# Designing a minibinder against a bacterial LysR-type HTH protein

An exposed β-strand beside a helix poses two chemical problems at once. The strand's backbone needs hydrogen-bond partners in the right register, while the nonpolar side chains between strand and helix need a cover that fits their shape. That is the site offered by this target, a bacterial HTH LysR-type domain-containing protein, to a 72-residue minibinder. All structures and outcomes here are computed, so they are plausible predictions that no experiment has checked.

Target sequence: MREFVMDLKVKWWLEKDGGLVLGKGRCMLLEAIDQQGSLREAARICGISYRAAWGKLRASEERLGEALAKSQPGKRGMKITPRARQLLKVFHSIDQKLEEATAAIVKKSLEE

Starting binder: SESVKLEIELKPPEDESEEEAIKILLEIAMAALSVIDSDDPNIRERLQEAIKKGNVKFSYDDGRWRLVLIAQ

Predicted starting complex, target first:
Amino acid sequence: MREFVMDLKVKWWLEKDGGLVLGKGRCMLLEAIDQQGSLREAARICGISYRAAWGKLRASEERLGEALAKSQPGKRGMKITPRARQLLKVFHSIDQKLEEATAAIVKKSLEE
Amino acid sequence: SESVKLEIELKPPEDESEEEAIKILLEIAMAALSVIDSDDPNIRERLQEAIKKGNVKFSYDDGRWRLVLIAQ
Repeated sequence: MREFVMDLKVKWWLEKDGGLVLGKGRCMLLEAIDQQGSLREAARICGISYRAAWGKLRASEERLGEALAKSQPGKRGMKITPRARQLLKVFHSIDQKLEEATAAIVKKSLEE
Repeated sequence: SESVKLEIELKPPEDESEEEAIKILLEIAMAALSVIDSDDPNIRERLQEAIKKGNVKFSYDDGRWRLVLIAQ
């Protein structure tokens, strides 16, 4: 009796004009900003420099033409926008459905 | 223009042929695109077009098959 072992990893992301707009990494950064209220702390959690985090955030905003996080003048605080919160929900919903649909295909293939 | 990038990595059973591994990857790619753009009635045609344009790349490394797809 033989068992087939099959590993599946699926990754997807959105680009506009050849540049990254949103993927798992950018979603993790936005979530960290939401949790911490601070880009500096969010960058630390994501394992990147403050300047890299700022650059990634602004690049996505420029490509979308919409703000995703806003700082308060003279303060450390930063909040994600309602638009960013909407995008996070959509991305996670699609990601969950993708995992389910693709895992079903692999399971079916093993049963044949 | 907007596009979706999809990367799929699969380690199939040892006795699976290259042709069968590629078929499984393409089925997974089609299912993934259907989830991401559920309102597109022409997903199969878009995948075929992407293949013709060279926007689908396959690679193999150490028992793992990889498909990278650019869908517009």

In the starting model, the binder's strand 1 pairs with the target's strand between D7 and D17. The binder's helix 1 lies against the target's helix around L98 and I105. Each candidate is made from the best design so far and compared with it.

## Helix 1 and the paired strand

The first candidate combines K11R and V35I and is predicted to stabilize the complex. At binder position 11, arginine keeps the positive charge and the backbone hydrogen bond to the target's D7. On helix 1, V35 rests against the target's K97 and L98, and the longer isoleucine also reaches I94. Fuller coverage of this largely nonpolar patch is a plausible reason for the gain, though the two replacements cannot be separated. Both are carried forward.

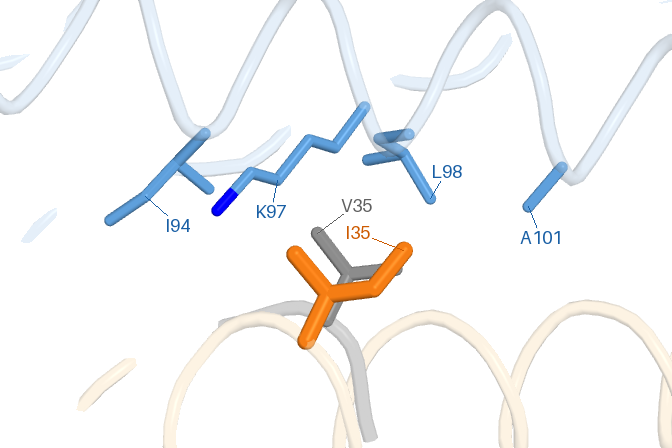
V35I beside the target's I94, K97, L98 and A101, with the old side chain in gray, the new one in orange and target residues in blue. The close-ups each come from a single predicted structure, whose polar contacts are dashed; the description keeps to bonds found in a majority of the models.

With E9I and I35D, predicted affinity decreases sharply. Binder E9 had hydrogen-bonded to the target's K9 through its backbone, and I35 had covered I94, K97 and L98. The candidate has no reliable bound position, so its new contacts are unknown. Aspartate is a likely culprit, since burying a carboxylate against isoleucine and leucine is costly even with a lysine nearby.

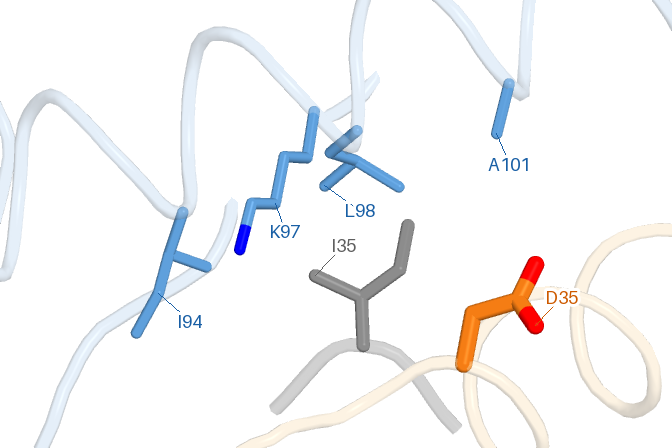
I35D laid onto the earlier design's pose, near the target's I94, K97, L98 and A101.

Pairing E9A with I35V is expected to give a weaker binder. Binder A9 keeps the backbone bond to the target's K9, and V35 still touches I94, K97 and L98, but binder R11 loses its backbone bond to the target's D7. That loosening, or valine's smaller surface, may explain the decline. The binder keeps I35.

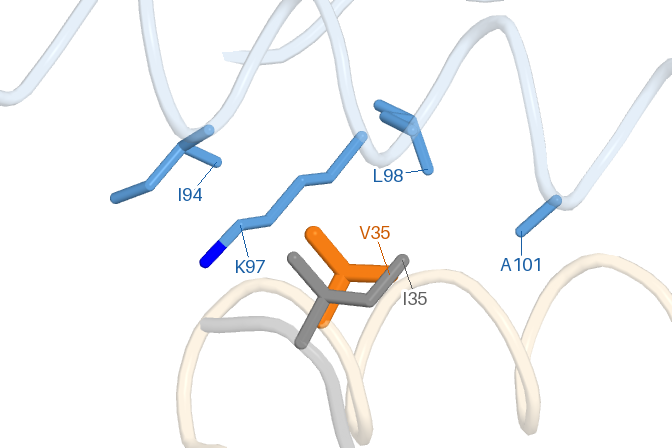
I35V beside the target's I94, K97, L98 and A101.

S1K with I24G is predicted to be very harmful. Binder S1 had hydrogen-bonded to the target's D17, and I24, on helix 1, had leaned on the target's S109. The model cannot place this candidate with confidence. Lysine might seem to suit an aspartate, but glycine removes a whole side chain and tends to weaken helices, which could outweigh any attraction.

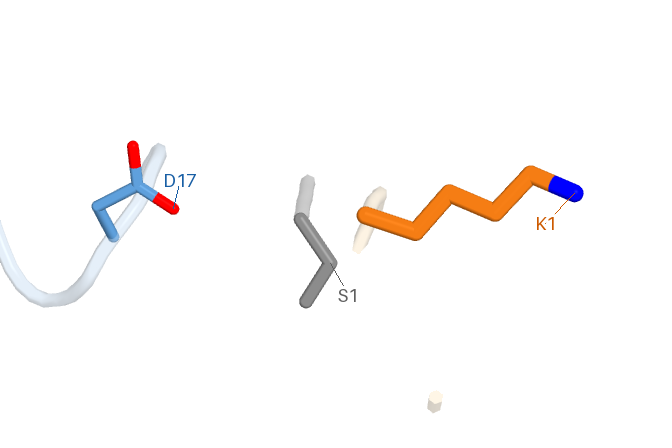
S1K laid onto the earlier design's pose, near the target's D17.

The next candidate, I24V with E27Y, is also expected to reduce affinity greatly. The binder's I24 and E27 had met the target's S109 and I105 respectively, and no dependable arrangement emerges once they are replaced. Valine shortens one side chain while tyrosine puts a rigid ring in place of a flexible one, so either could spoil the fit between the helices.

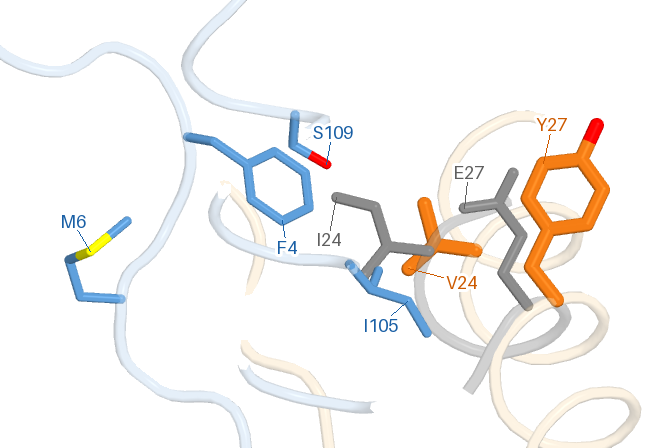
I24V and E27Y with the target's F4, M6, I105 and S109.

## Side chains along strand 1

L6N and I8V together are predicted to destabilize the complex severely. Binder L6 had only grazed the target's V10, K11 and W12, while I8 had sat against V10. How the candidate would bind is uncertain. A polar amide at position 6 and a smaller side chain at position 8 probably weaken the strand's nonpolar face, which may also support the binder's own fold.

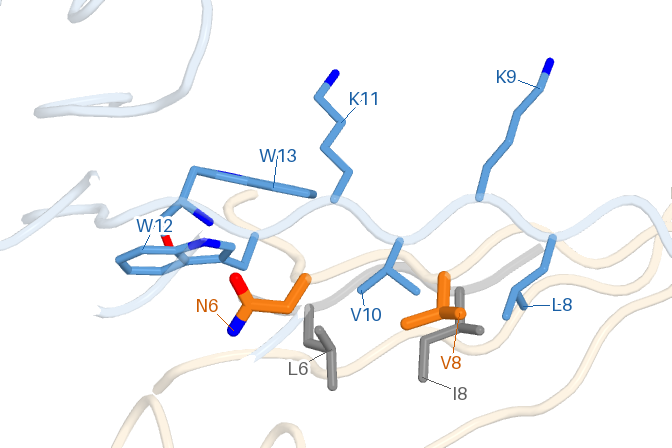
L6N and I8V laid onto the earlier design's pose, along the target's strand from L8 to W13.

Predicted affinity increases with K5F and L6I. Binder K5 had lain across the target's W13 and E15, forming a salt bridge with E15. Phenylalanine gives up that bridge but keeps both contacts and the backbone bond to W13, and its ring plausibly suits tryptophan better. Binder I6 touches the target as lightly as leucine did, although its β-branched shape generally favors strands. Binder E7 also gains a salt bridge with the target's K11. Neither replacement can take sole credit, and both are kept.

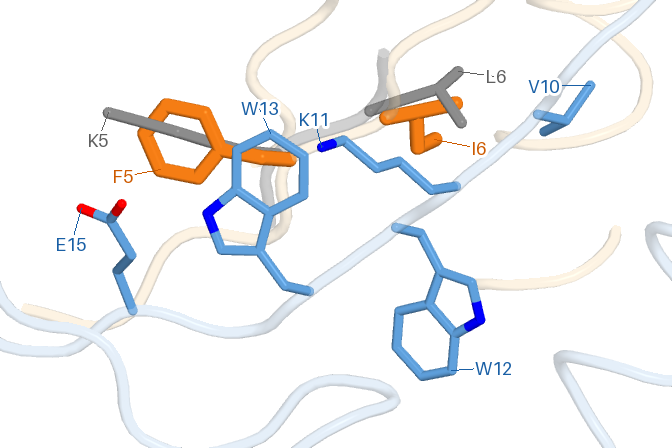
K5F and L6I opposite the target's V10, K11, W12, W13 and E15.

A candidate carrying L10M and I35W is expected to be a much weaker binder. Binder L10 had nestled against the target's M6 and L8, and I35 against I94, K97 and L98. The new design finds no convincing placement. Tryptophan may be too large for the space between the helices, though methionine's different shape could contribute.

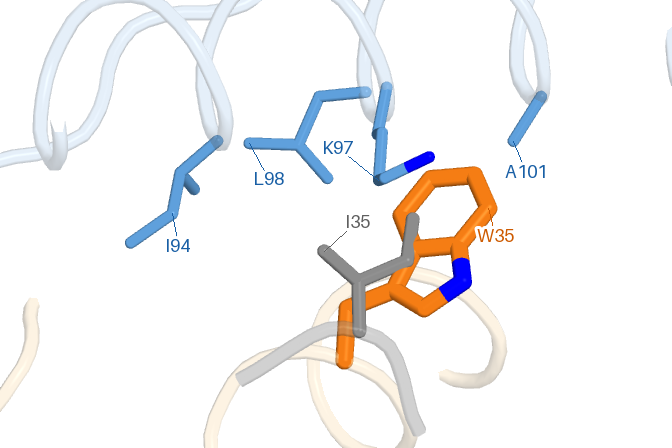
I35W near the target's I94, K97, L98 and A101.

V4I, made alone, is predicted to be helpful. Binder V4 had only skimmed the target's W12, W13 and L14, whereas isoleucine makes firm contact with L14. The added carbon appears to fill a small nonpolar gap while preserving the branching that suits a strand. The gain comes even though binder E7 loses its salt bridge with the target's K11, suggesting that this bridge matters little. I4 joins the best design so far.

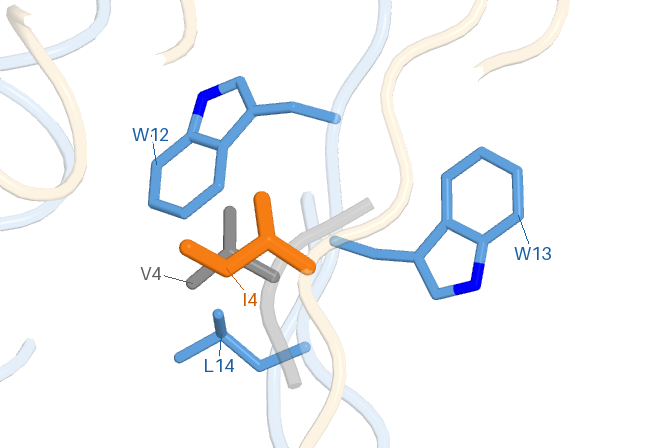
V4I beside the target's W12, W13 and L14.

On its own, E9I is predicted to be harmless, leaving affinity about the same. Glutamate and isoleucine at this binder position make the same backbone bond to the target's K9, so the negative charge seems dispensable. This also points to I35D as the main problem in the earlier pairing with E9I. With nothing gained, E9 stays.

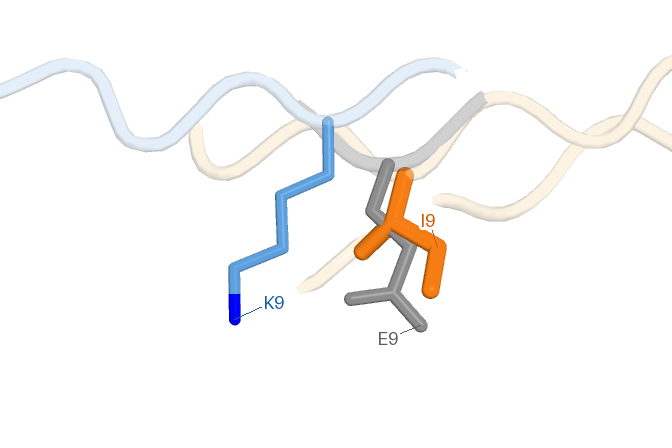
E9I opposite the target's K9.

When E9I is joined by R46V, predicted affinity decreases. Binder I9 again holds the backbone bond to the target's K9, and position 46, on helix 2, has no lasting target contact as either arginine or valine. Binder I4, however, loses its contact with the target's L14. Since E9I alone changes little, R46V is the likelier cause, perhaps because valine suits a helix poorly and disturbs the fold. Neither is adopted.

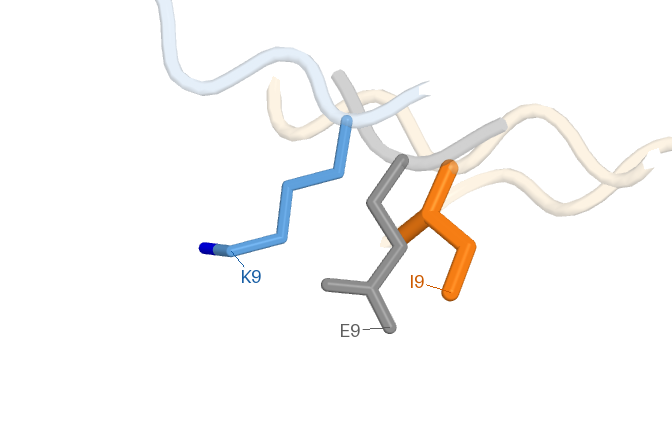
E9I, from the candidate that also carries R46V, opposite the target's K9.

## The loop and the middle of helix 1

E14P with A32Y is predicted to destabilize the complex strongly. In the loop after strand 1, binder E14 had brushed the target's F4, and proline loses that touch. On helix 1, A32 had made only slight contact with the target's L98, while tyrosine reaches V10, W12 and L98. Extra contact is therefore no guarantee of a better design. The ring may crowd the interface, or a second proline after binder P13 may strain the loop.

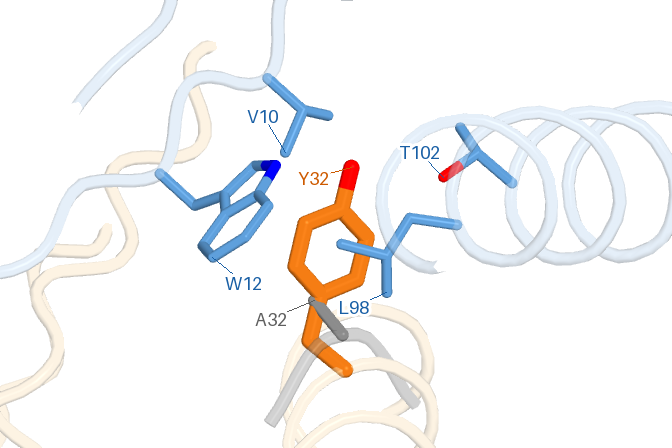
A32Y among the target's V10, W12, L98 and T102.

Combining I28A with A32Y is expected to leave affinity essentially unchanged. Binder I28 had contacted the target's L8 and I105, and alanine retains only a faint touch on I105. Y32 now lies against the target's V10, L98, A101 and T102 and hydrogen-bonds to T102. Binder I36 gains the target's L98, but binder I8, E27 and I35 lose V10, I105 and I94 respectively.

Shrinking position 28, a helical turn away, may make room for the ring, although the absence of E14P could also explain the contrast with the previous candidate. Gains and losses seem to cancel, and the best design so far keeps I28 and A32.

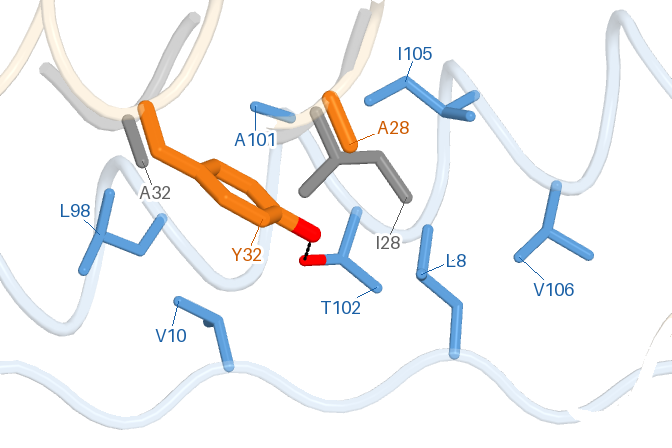
I28A and A32Y near the target's L8, V10, L98, A101, T102, I105 and V106.

## The strand's ends and the two helices

E2I together with I43L is expected to reduce affinity. Binder E2 had rested on the target's K16, and isoleucine keeps that contact and adds L14. Next door, however, binder S1 loses its backbone-to-backbone bond with the target's D17. Position 43, on helix 2, has no stable target contact before or after. Fraying at the strand's end or altered packing inside the binder could be responsible, and both replacements are dropped.

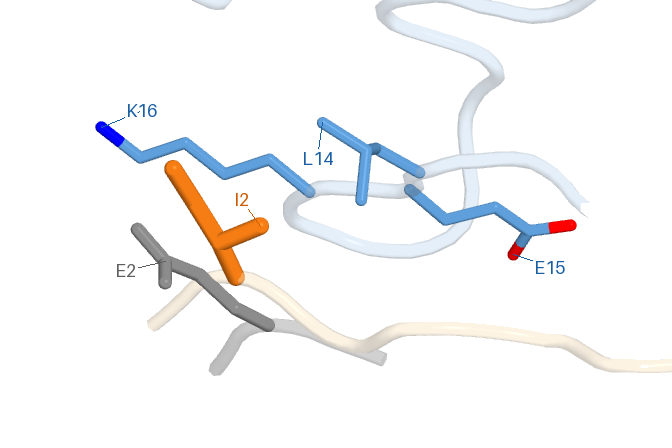
E2I beside the target's L14, E15 and K16.

The single replacement Q48G is predicted to be harmful. Neither glutamine nor glycine makes a persistent target contact from this position on the binder's helix 2, so the contacts do not explain the result. Glycine's flexibility may weaken the helix and, through it, the scaffold behind the interface. Q48 is retained.

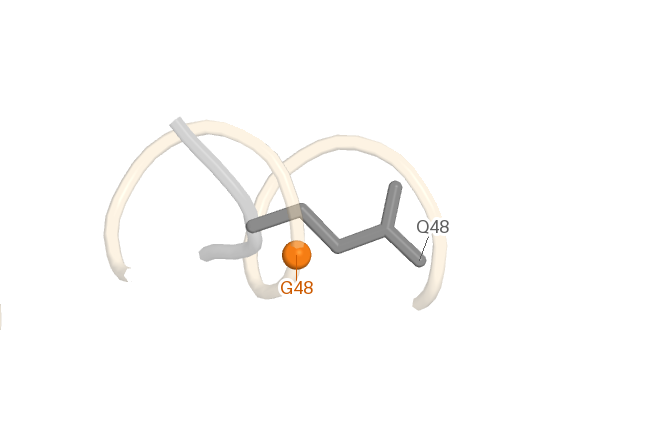
Q48G, with no target residue close enough to be drawn.

For S1Y with L10H, predicted affinity decreases by a wide margin. Binder Y1 trades serine's hydrogen bonds to the target's D17 for contact with L14. Binder E2 gains hydrogen bonds to the backbones of the target's E15 and D17, but brings its negative charge close to D17. At binder position 10, histidine keeps the target's L8 and loses M6. A rearranged terminus and a polar ring in a nonpolar spot are both plausible costs.

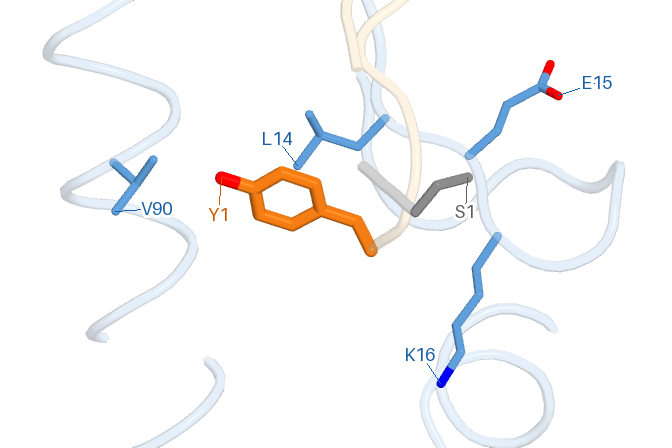
S1Y near the target's L14, E15, K16 and V90, with the old binder laid onto the new pose.

S1D and E14K are expected to make a weaker binder. Binder D1 keeps the backbone-to-backbone bond with the target's D17, but loses serine's additional hydrogen bond and places like charges together. Binder K14 lacks glutamate's light contact with the target's F4. The salt bridge between binder E7 and the target's K11 returns without rescuing the design. Repulsion from D17 is a reasonable, though unisolated, explanation.

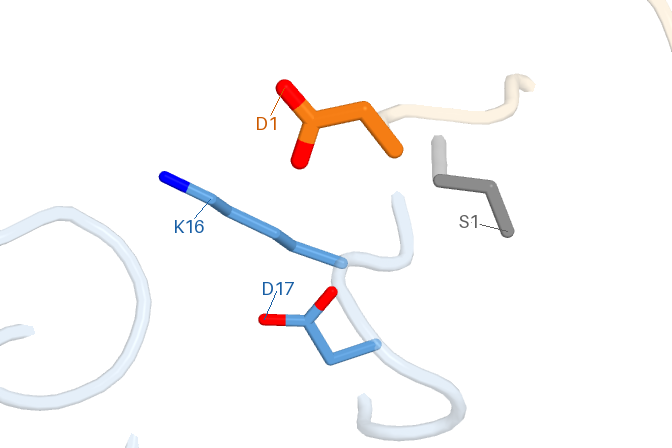
S1D beside the target's K16 and D17.

E9R with A32G is predicted to reduce affinity greatly. Binder R9 keeps the backbone bond to the target's K9, and G32, like alanine, just reaches L98. The differences lie elsewhere: binder R11 gains contact with the target's D7, but I4 loses the target's L14, and both L10 and P13 lose its M6. Glycine may loosen helix 1, or arginine may be unwelcome opposite lysine. Neither is kept.

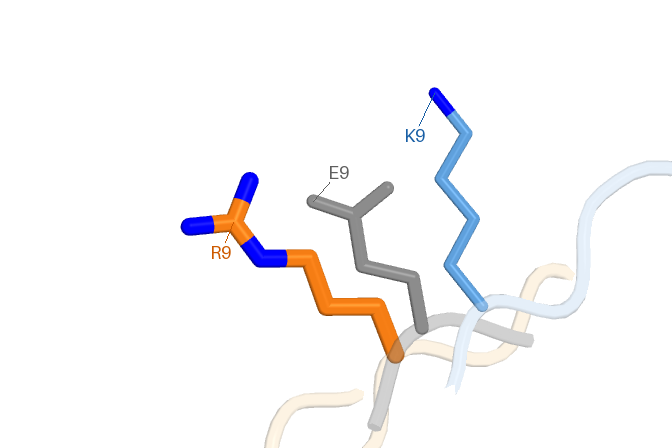
E9R opposite the target's K9.

## The final design

The best design overall is the one reached with V4I. It differs from the start by V4I, K5F, L6I, K11R and V35I, has a confidently modelled interface, and is expected to be a much stronger binder.

Final binder: SESIFIEIELRPPEDESEEEAIKILLEIAMAALSIIDSDDPNIRERLQEAIKKGNVKFSYDDGRWRLVLIAQ

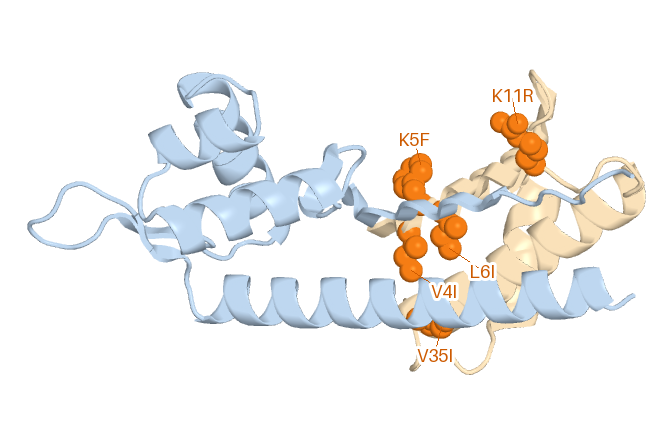
The final complex, with the target in pale blue, the binder in pale orange and the side chains that differ from the start as orange spheres.

## What this target wants

The predictions favor an unbroken strand pairing, with binder positions 1, 3, 5, 7, 9 and 11 bonded through their backbones to the target's D17, E15, W13, K11, K9 and D7. Along it, they favor a small, neutral serine at position 1, isoleucine at 4 against the target's L14, and phenylalanine at 5 over W13, the last tested only alongside isoleucine at 6. Binder I8, L10 and P13 cover the target's V10, L8, M6 and F4, and are best left nonpolar. Position 9 accepts glutamate or isoleucine. Binder R64 keeps a salt bridge to the target's D7, though its value is untested.

On helix 1, the favored side chains are mostly medium-sized and aliphatic: I24 against the target's S109, I28 against L8 and I105, I35 against I94, K97 and L98, and I36 against W12. Binder E27 also meets I105. Alanine suffices at position 32, where tyrosine breaks even only in the candidate with a smaller residue at 28.

The predictions disfavor candidates with aspartate or tryptophan at position 35, polar residues on the strand's nonpolar face, negative charge beside the target's D17, or glycine in the binder's helices, even away from the interface. Most of these warnings come from paired replacements and are therefore inferences. Overall, the predictions reward modest additions of nonpolar surface that leave the strand pairing and the binder's fold intact.